Questions and answers on a minibinder for a DUF982 domain-containing protein

The target is a DUF982 domain-containing protein from Rhizobium sp. NFR07, and the sequence used is: MSILTGDDMMESTTHDDRIIYLWQRPVHIQIRHGWPQRIDGPTRALLFMETEWPGPRGYHYHTARAACIGVTEQRCDSEVARDAFIAAAMEARLIA
The binder is a 90-residue minibinder, and its starting sequence is: SRERLAEALRAYLRFMRRRHPELFERLVEAADDEEASRRILREHYSSRGSALLPYIAEVFFSVLRAMAGGSKGSARAFRAELRKVRNSRQ

In silico complex, binder last:
Amino acid sequence: MSILTGDDMMESTTHDDRIIYLWQRPVHIQIRHGWPQRIDGPTRALLFMETEWPGPRGYHYHTARAACIGVTEQRCDSEVARDAFIAAAMEARLIA
Amino acid sequence: SRERLAEALRAYLRFMRRRHPELFERLVEAADDEEASRRILREHYSSRGSALLPYIAEVFFSVLRAMAGGSKGSARAFRAELRKVRNSRQ
């Protein structure tokens, strides 16, 4: 049984989870010879790291990935994950 | 882009304080000495992945020299940034 007021099953489920994890300030990524990108939270960061990551996947890459996943599982603060993502971007030479 | 590099430096120092607090405190103590700071970072990262270490040290001190207007002030600027991060609530 839900500990909420009992209207829990009437709530729409879908649409705003990304917003509750957004970073106060986006991270600006510069891919060499590419377009600059704004990464505004851990969900976008995970997608970028999985599908568009042009640099090495080293110590900080794995730490950042784990932190961003942790945010979506409520195990990590969103701004802590932002710091980890910036470290990974520095590792990959994506901060200009 | 100096602002972005300075923000990245501060983010990295917060990461270090959280994940490697003994390393962070050693850096605070040695921050007036760029060579000592580089040595501390080298010792720490040599066992984790040496490919990162030269870049992190190079980026930090390059940014600090730009902020301080020369290499003589870079160690002092690094100390100032470390102390700001140490005193923050995060």
């Amino acid at each position: 049984m839900s500990i909420l007021t009992g209207d829990d099953m009437m709530e729409s489920t879908t649409h705003d989870d990304r917003i509750i994890y957004l970073w106060q300030r986006p991270v600006h990524i510069q891919i060499r010879h590419g377009w600059p990108q704004r990464i505004d939270g851990p969900t976008r960061a995970l997608l970028f790291m999985e599908t568009e990551w042009p640099g090495p996947r080293g110590y900080h890459y794995h730490t950042a990935r784990a932190a961003c996943i942790g945010v979506t599982e409520q195990r990590c603060d969103s701004e802590v994950a932002r710091d980890a993502f910036i470290a990974a971007a520095m590792e990959a030479r994506l901060i200009a | 882009s100096r602002e972005r590099l300075a923000e990245a430096l501060r983010a990295y120092l917060r990461f270090m304080r959280r994940r490697h607090p003994e390393l962070f405190e050693r850096l605070v103590e040695a921050a007036d000495d760029e060579e000592a700071s580089r040595r501390i970072l080298r010792e720490h990262y040599s066992s984790r992945g040496s490919a990162l270490l030269p870049y992190i040290a190079e980026v930090f001190f390059s940014v600090l020299r730009a902020m301080a207007g020369g290499s003589k002030g870079s160690a002092r600027a690094f100390r100032a940034e470390l102390r700001k991060v140490r005193n923050s609530r995060q």
The structures and binding effects described here are computed, not measured; they are plausible, but they remain predictions.

What happens when R to E at position 14 is combined with F to Y at position 15? Both residues sit on the binder's helix 1. R14 forms a salt bridge with the target's D83, though it also lies near the like-charged R82, while F15 rests against H60, T63 and A84. The pair is predicted to impair binding severely, so the starting design remains the running best. The model no longer settles on a clear placement for the binder, so there are no new contacts to read. A likely reason is charge: E14 would put a negative group where R14 had met the negative D83.

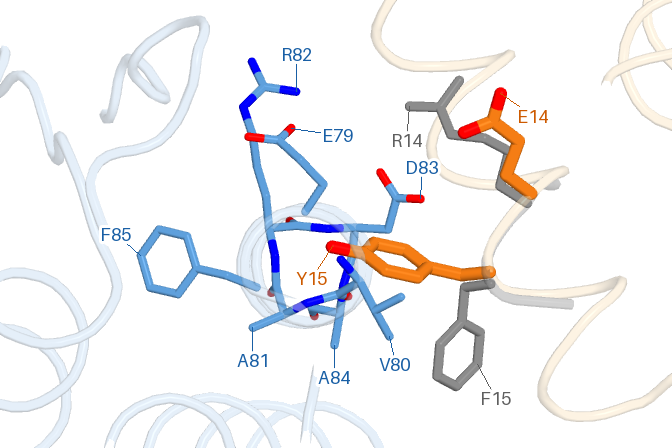
R14E and F15Y laid onto the earlier design's pose, with the old side chains in gray, the new ones in orange and target residues including R82, D83 and A84 in blue. These views use one predicted model apiece and draw its polar contacts as dashes; the text follows the consensus of the predictions, so the two can differ.

What do L to R at position 52 and I to M at position 56 do together? L52, in a loop, packs against the target's H60 and E91; I56, on helix 4, only grazes H60. The model gives a large predicted gain, and both mutations carry forward into a new running best. R52 has no lasting contact, but M56 now lies against H60, M90 and E91, and the binder's Y45 gains packing and an H-bond with H60. Methionine's long, flexible, apolar side chain probably helps it cover this patch, though the two mutations were never separated.

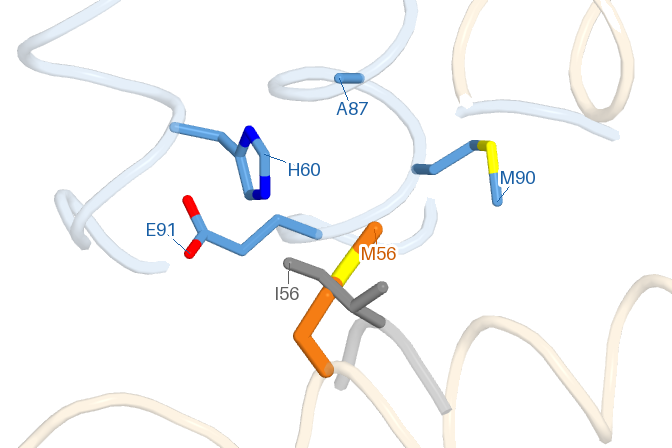
I56M beside the target's H60, A87, M90 and E91, with the old binder laid onto the new pose.

Can F to V at position 15, E to R at position 22 and V to Y at position 63 work as a set? F15 packs on the target's Y59, H60, T63 and A84; E22, on helix 2, touches nothing steadily; V63, on helix 4, packs on M90. This design is more likely to bind, by the model, and all three mutations are kept. V15 now contacts only D83, and R22 still touches nothing. Y63 keeps M90, adds I95, and its side chain H-bonds to the backbone of I95. Nearby, R19 gains an H-bond to Y59 and packing on T63, while R18 loses its salt bridge with D83. Tyrosine's ring and hydroxyl plausibly suit the spot by M90 and I95, but the gain belongs to the set.

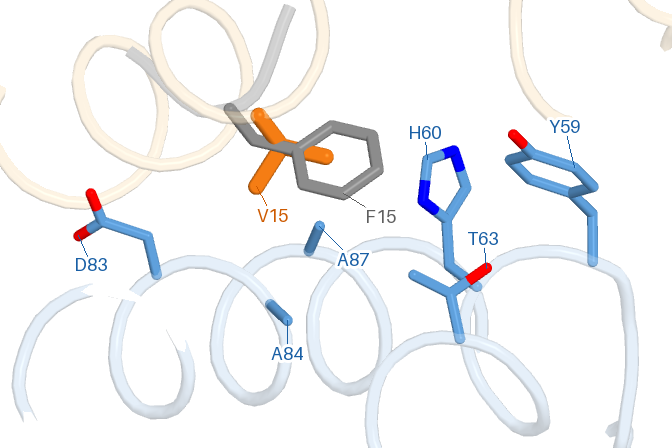
F15V near the target's Y59, H60, T63, D83, A84 and A87.

What follows from R to Q at position 4, A to G at position 11 and F to E at position 60? R4 and A11 are on helix 1, the first packing on the target's H28 and the second on D83 and I86. F60, on helix 4, has only slight contact with M90. Computed binding goes down sharply, and the running best stands. No clear pose survives. Glycine tends to loosen a helix, which may contribute, but any of the three could be to blame.

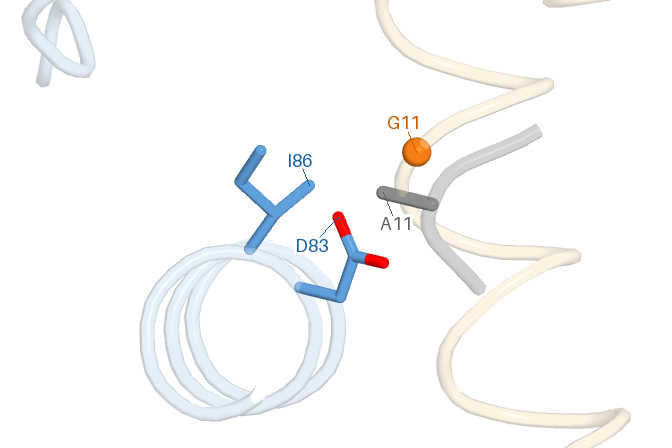
A11G beside the target's D83 and I86, laid onto the earlier design's pose.

How does the interface respond to S to V at position 1 and Y to S at position 63? S1, in the leading loop, lightly touches the target's A96. Y63 packs on M90 and I95 and H-bonds through its side chain to the backbone of I95. The design is far less likely to bind, by the model, and is not carried forward. V1 touches A96 as lightly as before, whereas S63 merely grazes M90. Serine is probably too small to replace the tyrosine's contacts, which makes position 63 the likelier culprit, though not a proven one.

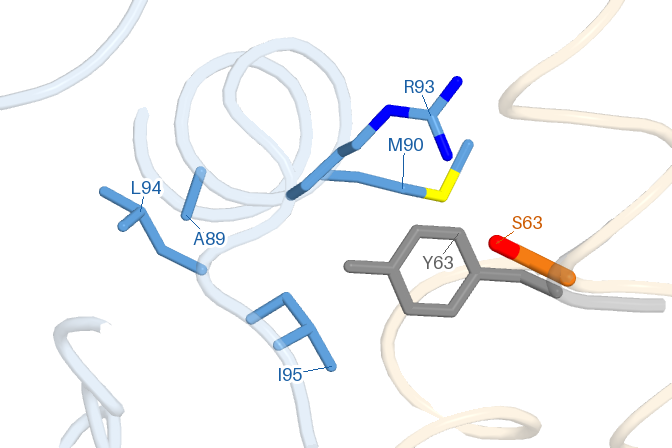
Y63S near the target's A89, M90, R93, L94 and I95.

What if E becomes P at position 7, M becomes Q at position 16 and Y becomes V at position 45? E7, on helix 1, forms salt bridges with the target's R25 and R82. M16, on the same helix, only skims H60, and Y45, on helix 3, packs on Y59 and H60 and H-bonds to H60. A large predicted loss follows, leaving the running best in place. The model finds no dependable placement. Proline commonly disrupts helices, a plausible cause here, but valine also cannot make the side-chain H-bond of Y45, so the blame is shared.

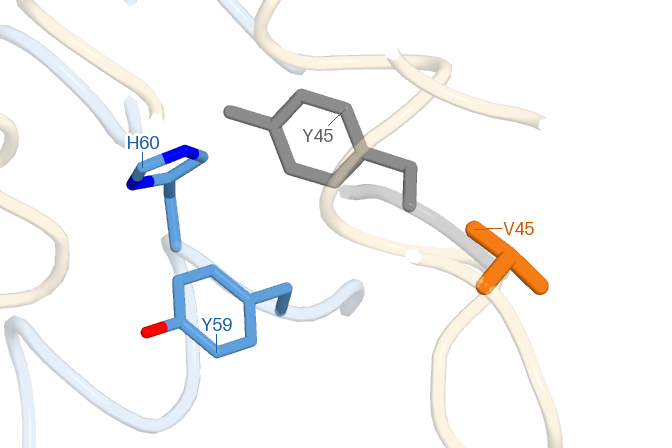
Y45V beside the target's Y59 and H60, laid onto the earlier design's pose.

Does helix 1 accept R to Y at position 4 with A to H at position 8? R4 packs on the target's H28, and A8 on M90 and I95. The two mutations are predicted to impair binding badly, and neither is kept. The binder's position becomes uncertain in the model. Histidine is much larger than alanine, so crowding against M90 and I95 is a reasonable suspicion, with the part played by Y4 unknown.

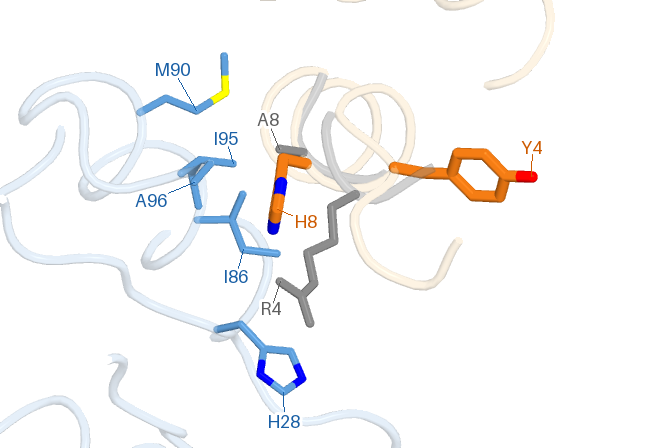
A8H and R4Y near the target's H28, I86, M90, I95 and A96, laid onto the earlier design's pose.

What is the effect of S to G at position 1, R to H at position 19 and F to L at position 60? S1 lightly touches the target's A96, R19 H-bonds to Y59 and packs on T63, and F60 grazes M90. Predicted binding is essentially unchanged, so the running best is retained. G1 loses its contact, H19 keeps only a light touch on T63, and L60 grazes M90 as F60 did. The binder's L5 now packs on A96, which may offset some of what is lost.

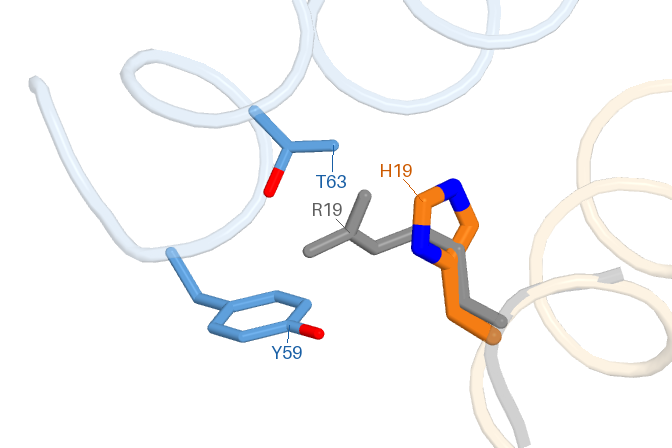
R19H beside the target's Y59 and T63.

Can a larger ring serve at position 63, with L to A at position 9 and Y to W at position 63? L9, on helix 1, has slight contact with the target's M90, while Y63 packs on M90 and I95 and H-bonds to the backbone of I95. Computed binding drops steeply, and the running best holds. W63 still packs on M90 and I95 but lacks the H-bond, and A9 has no steady contact. Y55 gains packing on R93, yet A8 loses both M90 and I95. Tryptophan's greater bulk may shift the neighboring contacts, although L9A could be responsible too.

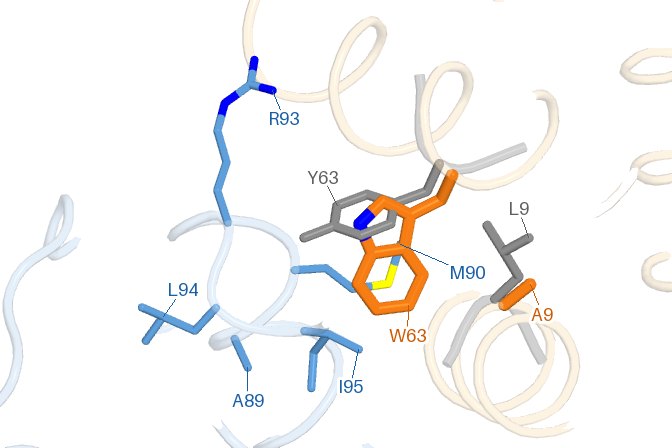
Y63W and L9A near the target's A89, M90, R93, L94 and I95.

What comes of changing charge along helix 1, with R to Q at position 4, E to R at position 7 and R to E at position 19? R4 packs on the target's H28, E7 pairs with R25 and R82, and R19 H-bonds to Y59 and packs on T63. The design is much less likely to bind, by the model, and is set aside. It has no well-defined pose. R7 would place a positive charge near two target arginines, so repulsion is a likely factor, but the three effects cannot be separated.

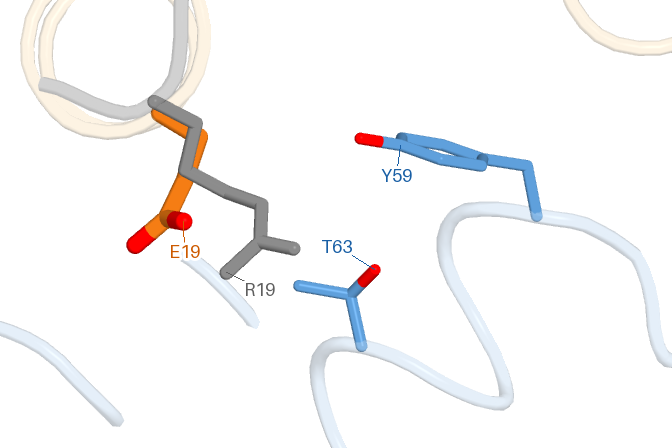
R19E beside the target's Y59 and T63, laid onto the earlier design's pose.

How does A to K at position 11 fare alongside R to H at position 19? A11 packs on the target's D83 and I86, and R19 H-bonds to Y59 and packs on T63. The model shows a large predicted loss, and the running best does not change. Again the binder lacks a clear placement. R19H was tolerated in an earlier combination, so suspicion falls on K11, whose long side chain may not fit where a small alanine sat.

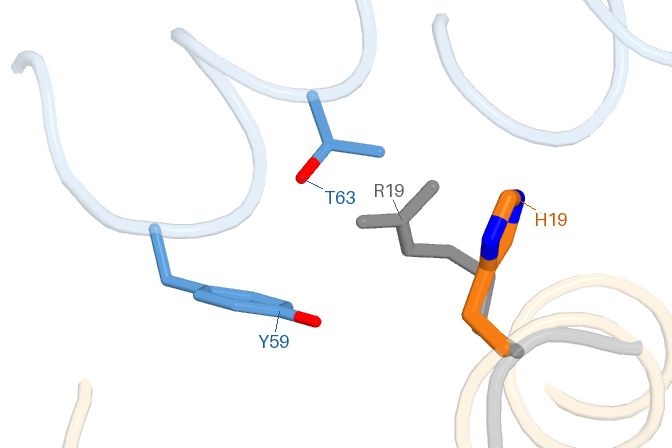
R19H near the target's Y59 and T63, laid onto the earlier design's pose.

What about A to L at position 11, R to K at position 14 and Y to M at position 63? A11 packs on the target's D83 and I86; R14 packs on D83 and forms a salt bridge with it; Y63 packs on M90 and I95 and H-bonds to the backbone of I95. Together these mutations are predicted to impair binding heavily, and none is carried forward. The pose is lost. K14 would keep the positive charge, so the added bulk of L11 or the missing tyrosine hydroxyl at position 63 seems a likelier cause.

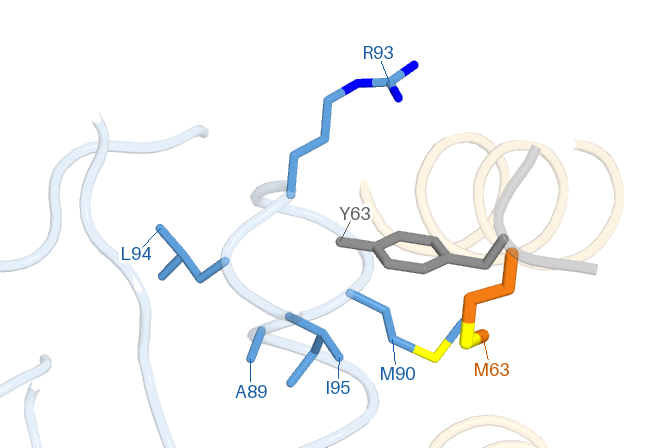
Y63M beside the target's A89, M90, R93, L94 and I95, laid onto the earlier design's pose.

Can L to A at position 9 be paired with R to L at position 14? L9 lightly touches the target's M90, and R14 packs on D83 and forms a salt bridge with it. By the model, binding becomes far less likely, and the running best stays. A9 still touches M90 lightly, and L14 still packs on D83, but without the salt bridge. E7 gains packing on I86 and V59 on M90, while Y45 no longer packs on H60. Leucine has no charge to offer D83, a probable part of the loss.

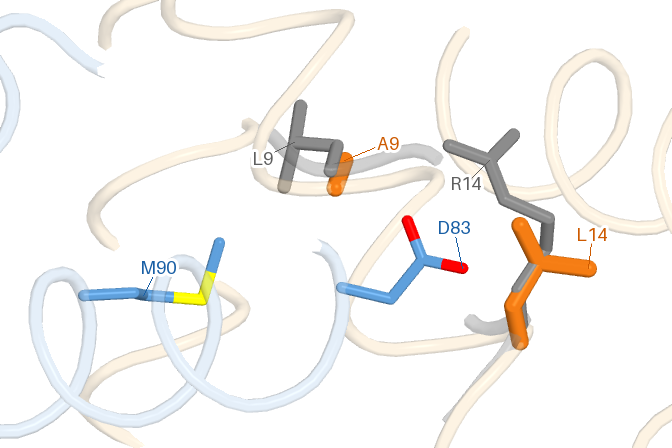
R14L and L9A near the target's D83 and M90.

Do mutations away from the target matter, as with F to I at position 61, K to E at position 84 and R to P at position 89? F61 is on helix 4, K84 on helix 5 and R89 in the tail loop, and none has a steady target contact. Computed binding goes down plainly, so all three are dropped. The new residues touch nothing either, and S1 even gains a backbone-to-backbone H-bond with the target's A96. The contacts do not explain the loss.

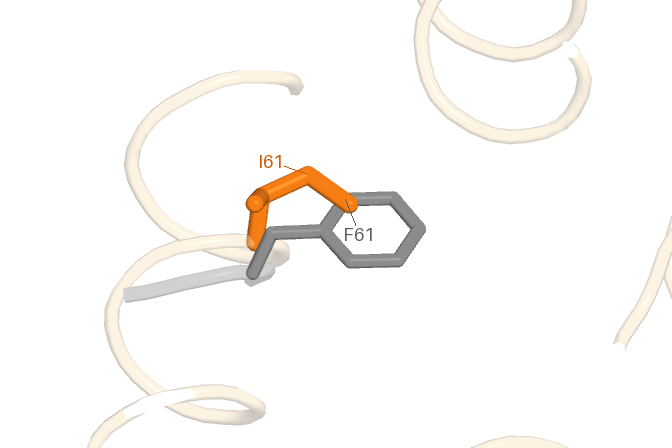
F61I, with no target residue close enough to be drawn.

What do R to K at position 4 and M to Q at position 56 change? R4 packs on the target's H28, and M56 on H60 and E91. The result is a predicted loss, clear but not among the largest, and the running best is kept. K4 only brushes A96. Q56 H-bonds to E91 and packs on it, but no longer packs on H60. V15 gains A84, and Y55 gains an H-bond to the backbone of E91. Polar glutamine may be a poorer match for H60 than methionine, though R4K may also cost something.

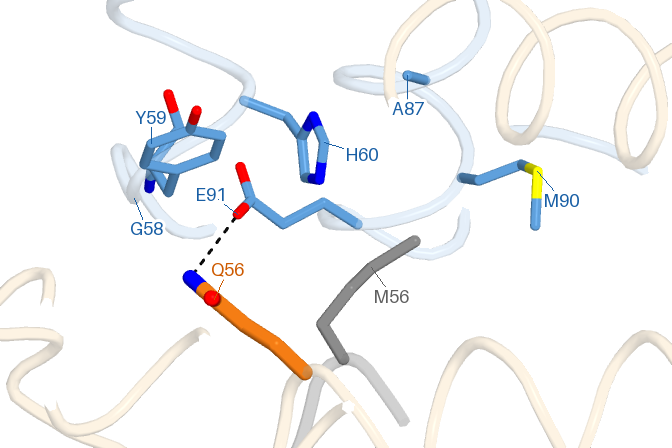
M56Q near the target's G58, Y59, H60, A87, M90 and E91.

What happens with Y to E at position 55 and R to P at position 89? Y55, on helix 4, packs on the target's P56, and R89 touches nothing. This pair is predicted to improve binding, and both mutations join the running best. E55 and P89 have no steady target contact, while the binder's A51 gains packing on Y59. That one small gain does not fully explain the result, and the two mutations were not tested apart.

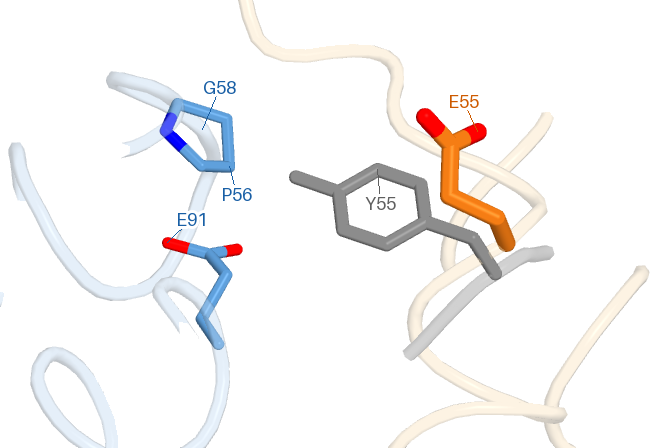
Y55E beside the target's P56, G58 and E91.

How do R to K at position 4, V to R at position 15 and L to F at position 53 behave together? R4 packs on the target's H28, V15 on D83, and L53, in a loop, on P56 and E91. Predicted binding falls by a large margin, so the running best is unchanged. The model cannot place this binder with confidence. R15 brings length and charge to a spot that had held apolar side chains, which may be the problem, but the other two mutations remain possible causes.

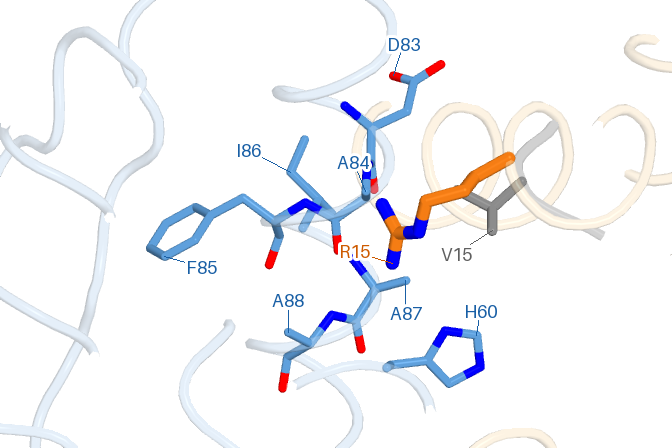
V15R near the target's H60, D83, A84, F85, I86, A87 and A88, laid onto the earlier design's pose.

Which design is the best overall? It is the one carrying F15V, E22R, L52R, Y55E, I56M, V63Y and R89P, and it is predicted to bind far better than the start. Its sequence is: SRERLAEALRAYLRVMRRRHPRLFERLVEAADDEEASRRILREHYSSRGSARLPEMAEVFFSYLRAMAGGSKGSARAFRAELRKVRNSPQ

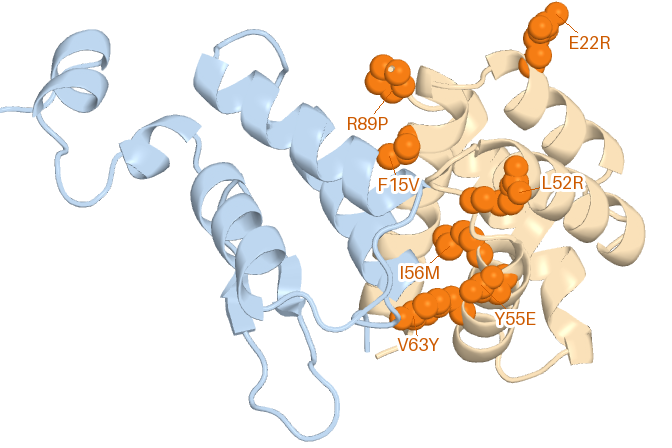
The whole final complex, with the target in pale blue, the binder in pale orange and the side chains that differ from the start as orange spheres.

What does this target want from a binder? The predictions favor a helix 1 that fits closely and carries the right charges: E7 facing the target's R25 and R82, R14 facing D83, and small alanines at positions 8 and 11 against M90, I95, D83 and I86. Every replacement tried at these four positions came with a large predicted loss, always in company with other mutations. R4, by H28, also seems worth keeping, with the same doubt. Position 15 appears to suit an apolar side chain, and position 19 may accept histidine but was not helped by glutamate.

On helix 4, the predictions favor a long, apolar methionine at position 56, near H60 and E91, and a tyrosine at position 63, which both packs on M90 and I95 and H-bonds to the backbone of I95. Serine, tryptophan and methionine all fared badly there, though never alone. Y45, against Y59 and H60, looks useful too. What to avoid, as far as these predictions go, is reversed charge beside D83 or the two arginines, bulk in place of the helix 1 alanines, and proline within that helix. Residues without target contact still deserve care: R89P was part of both a worse design and a better one, so its own effect remains open.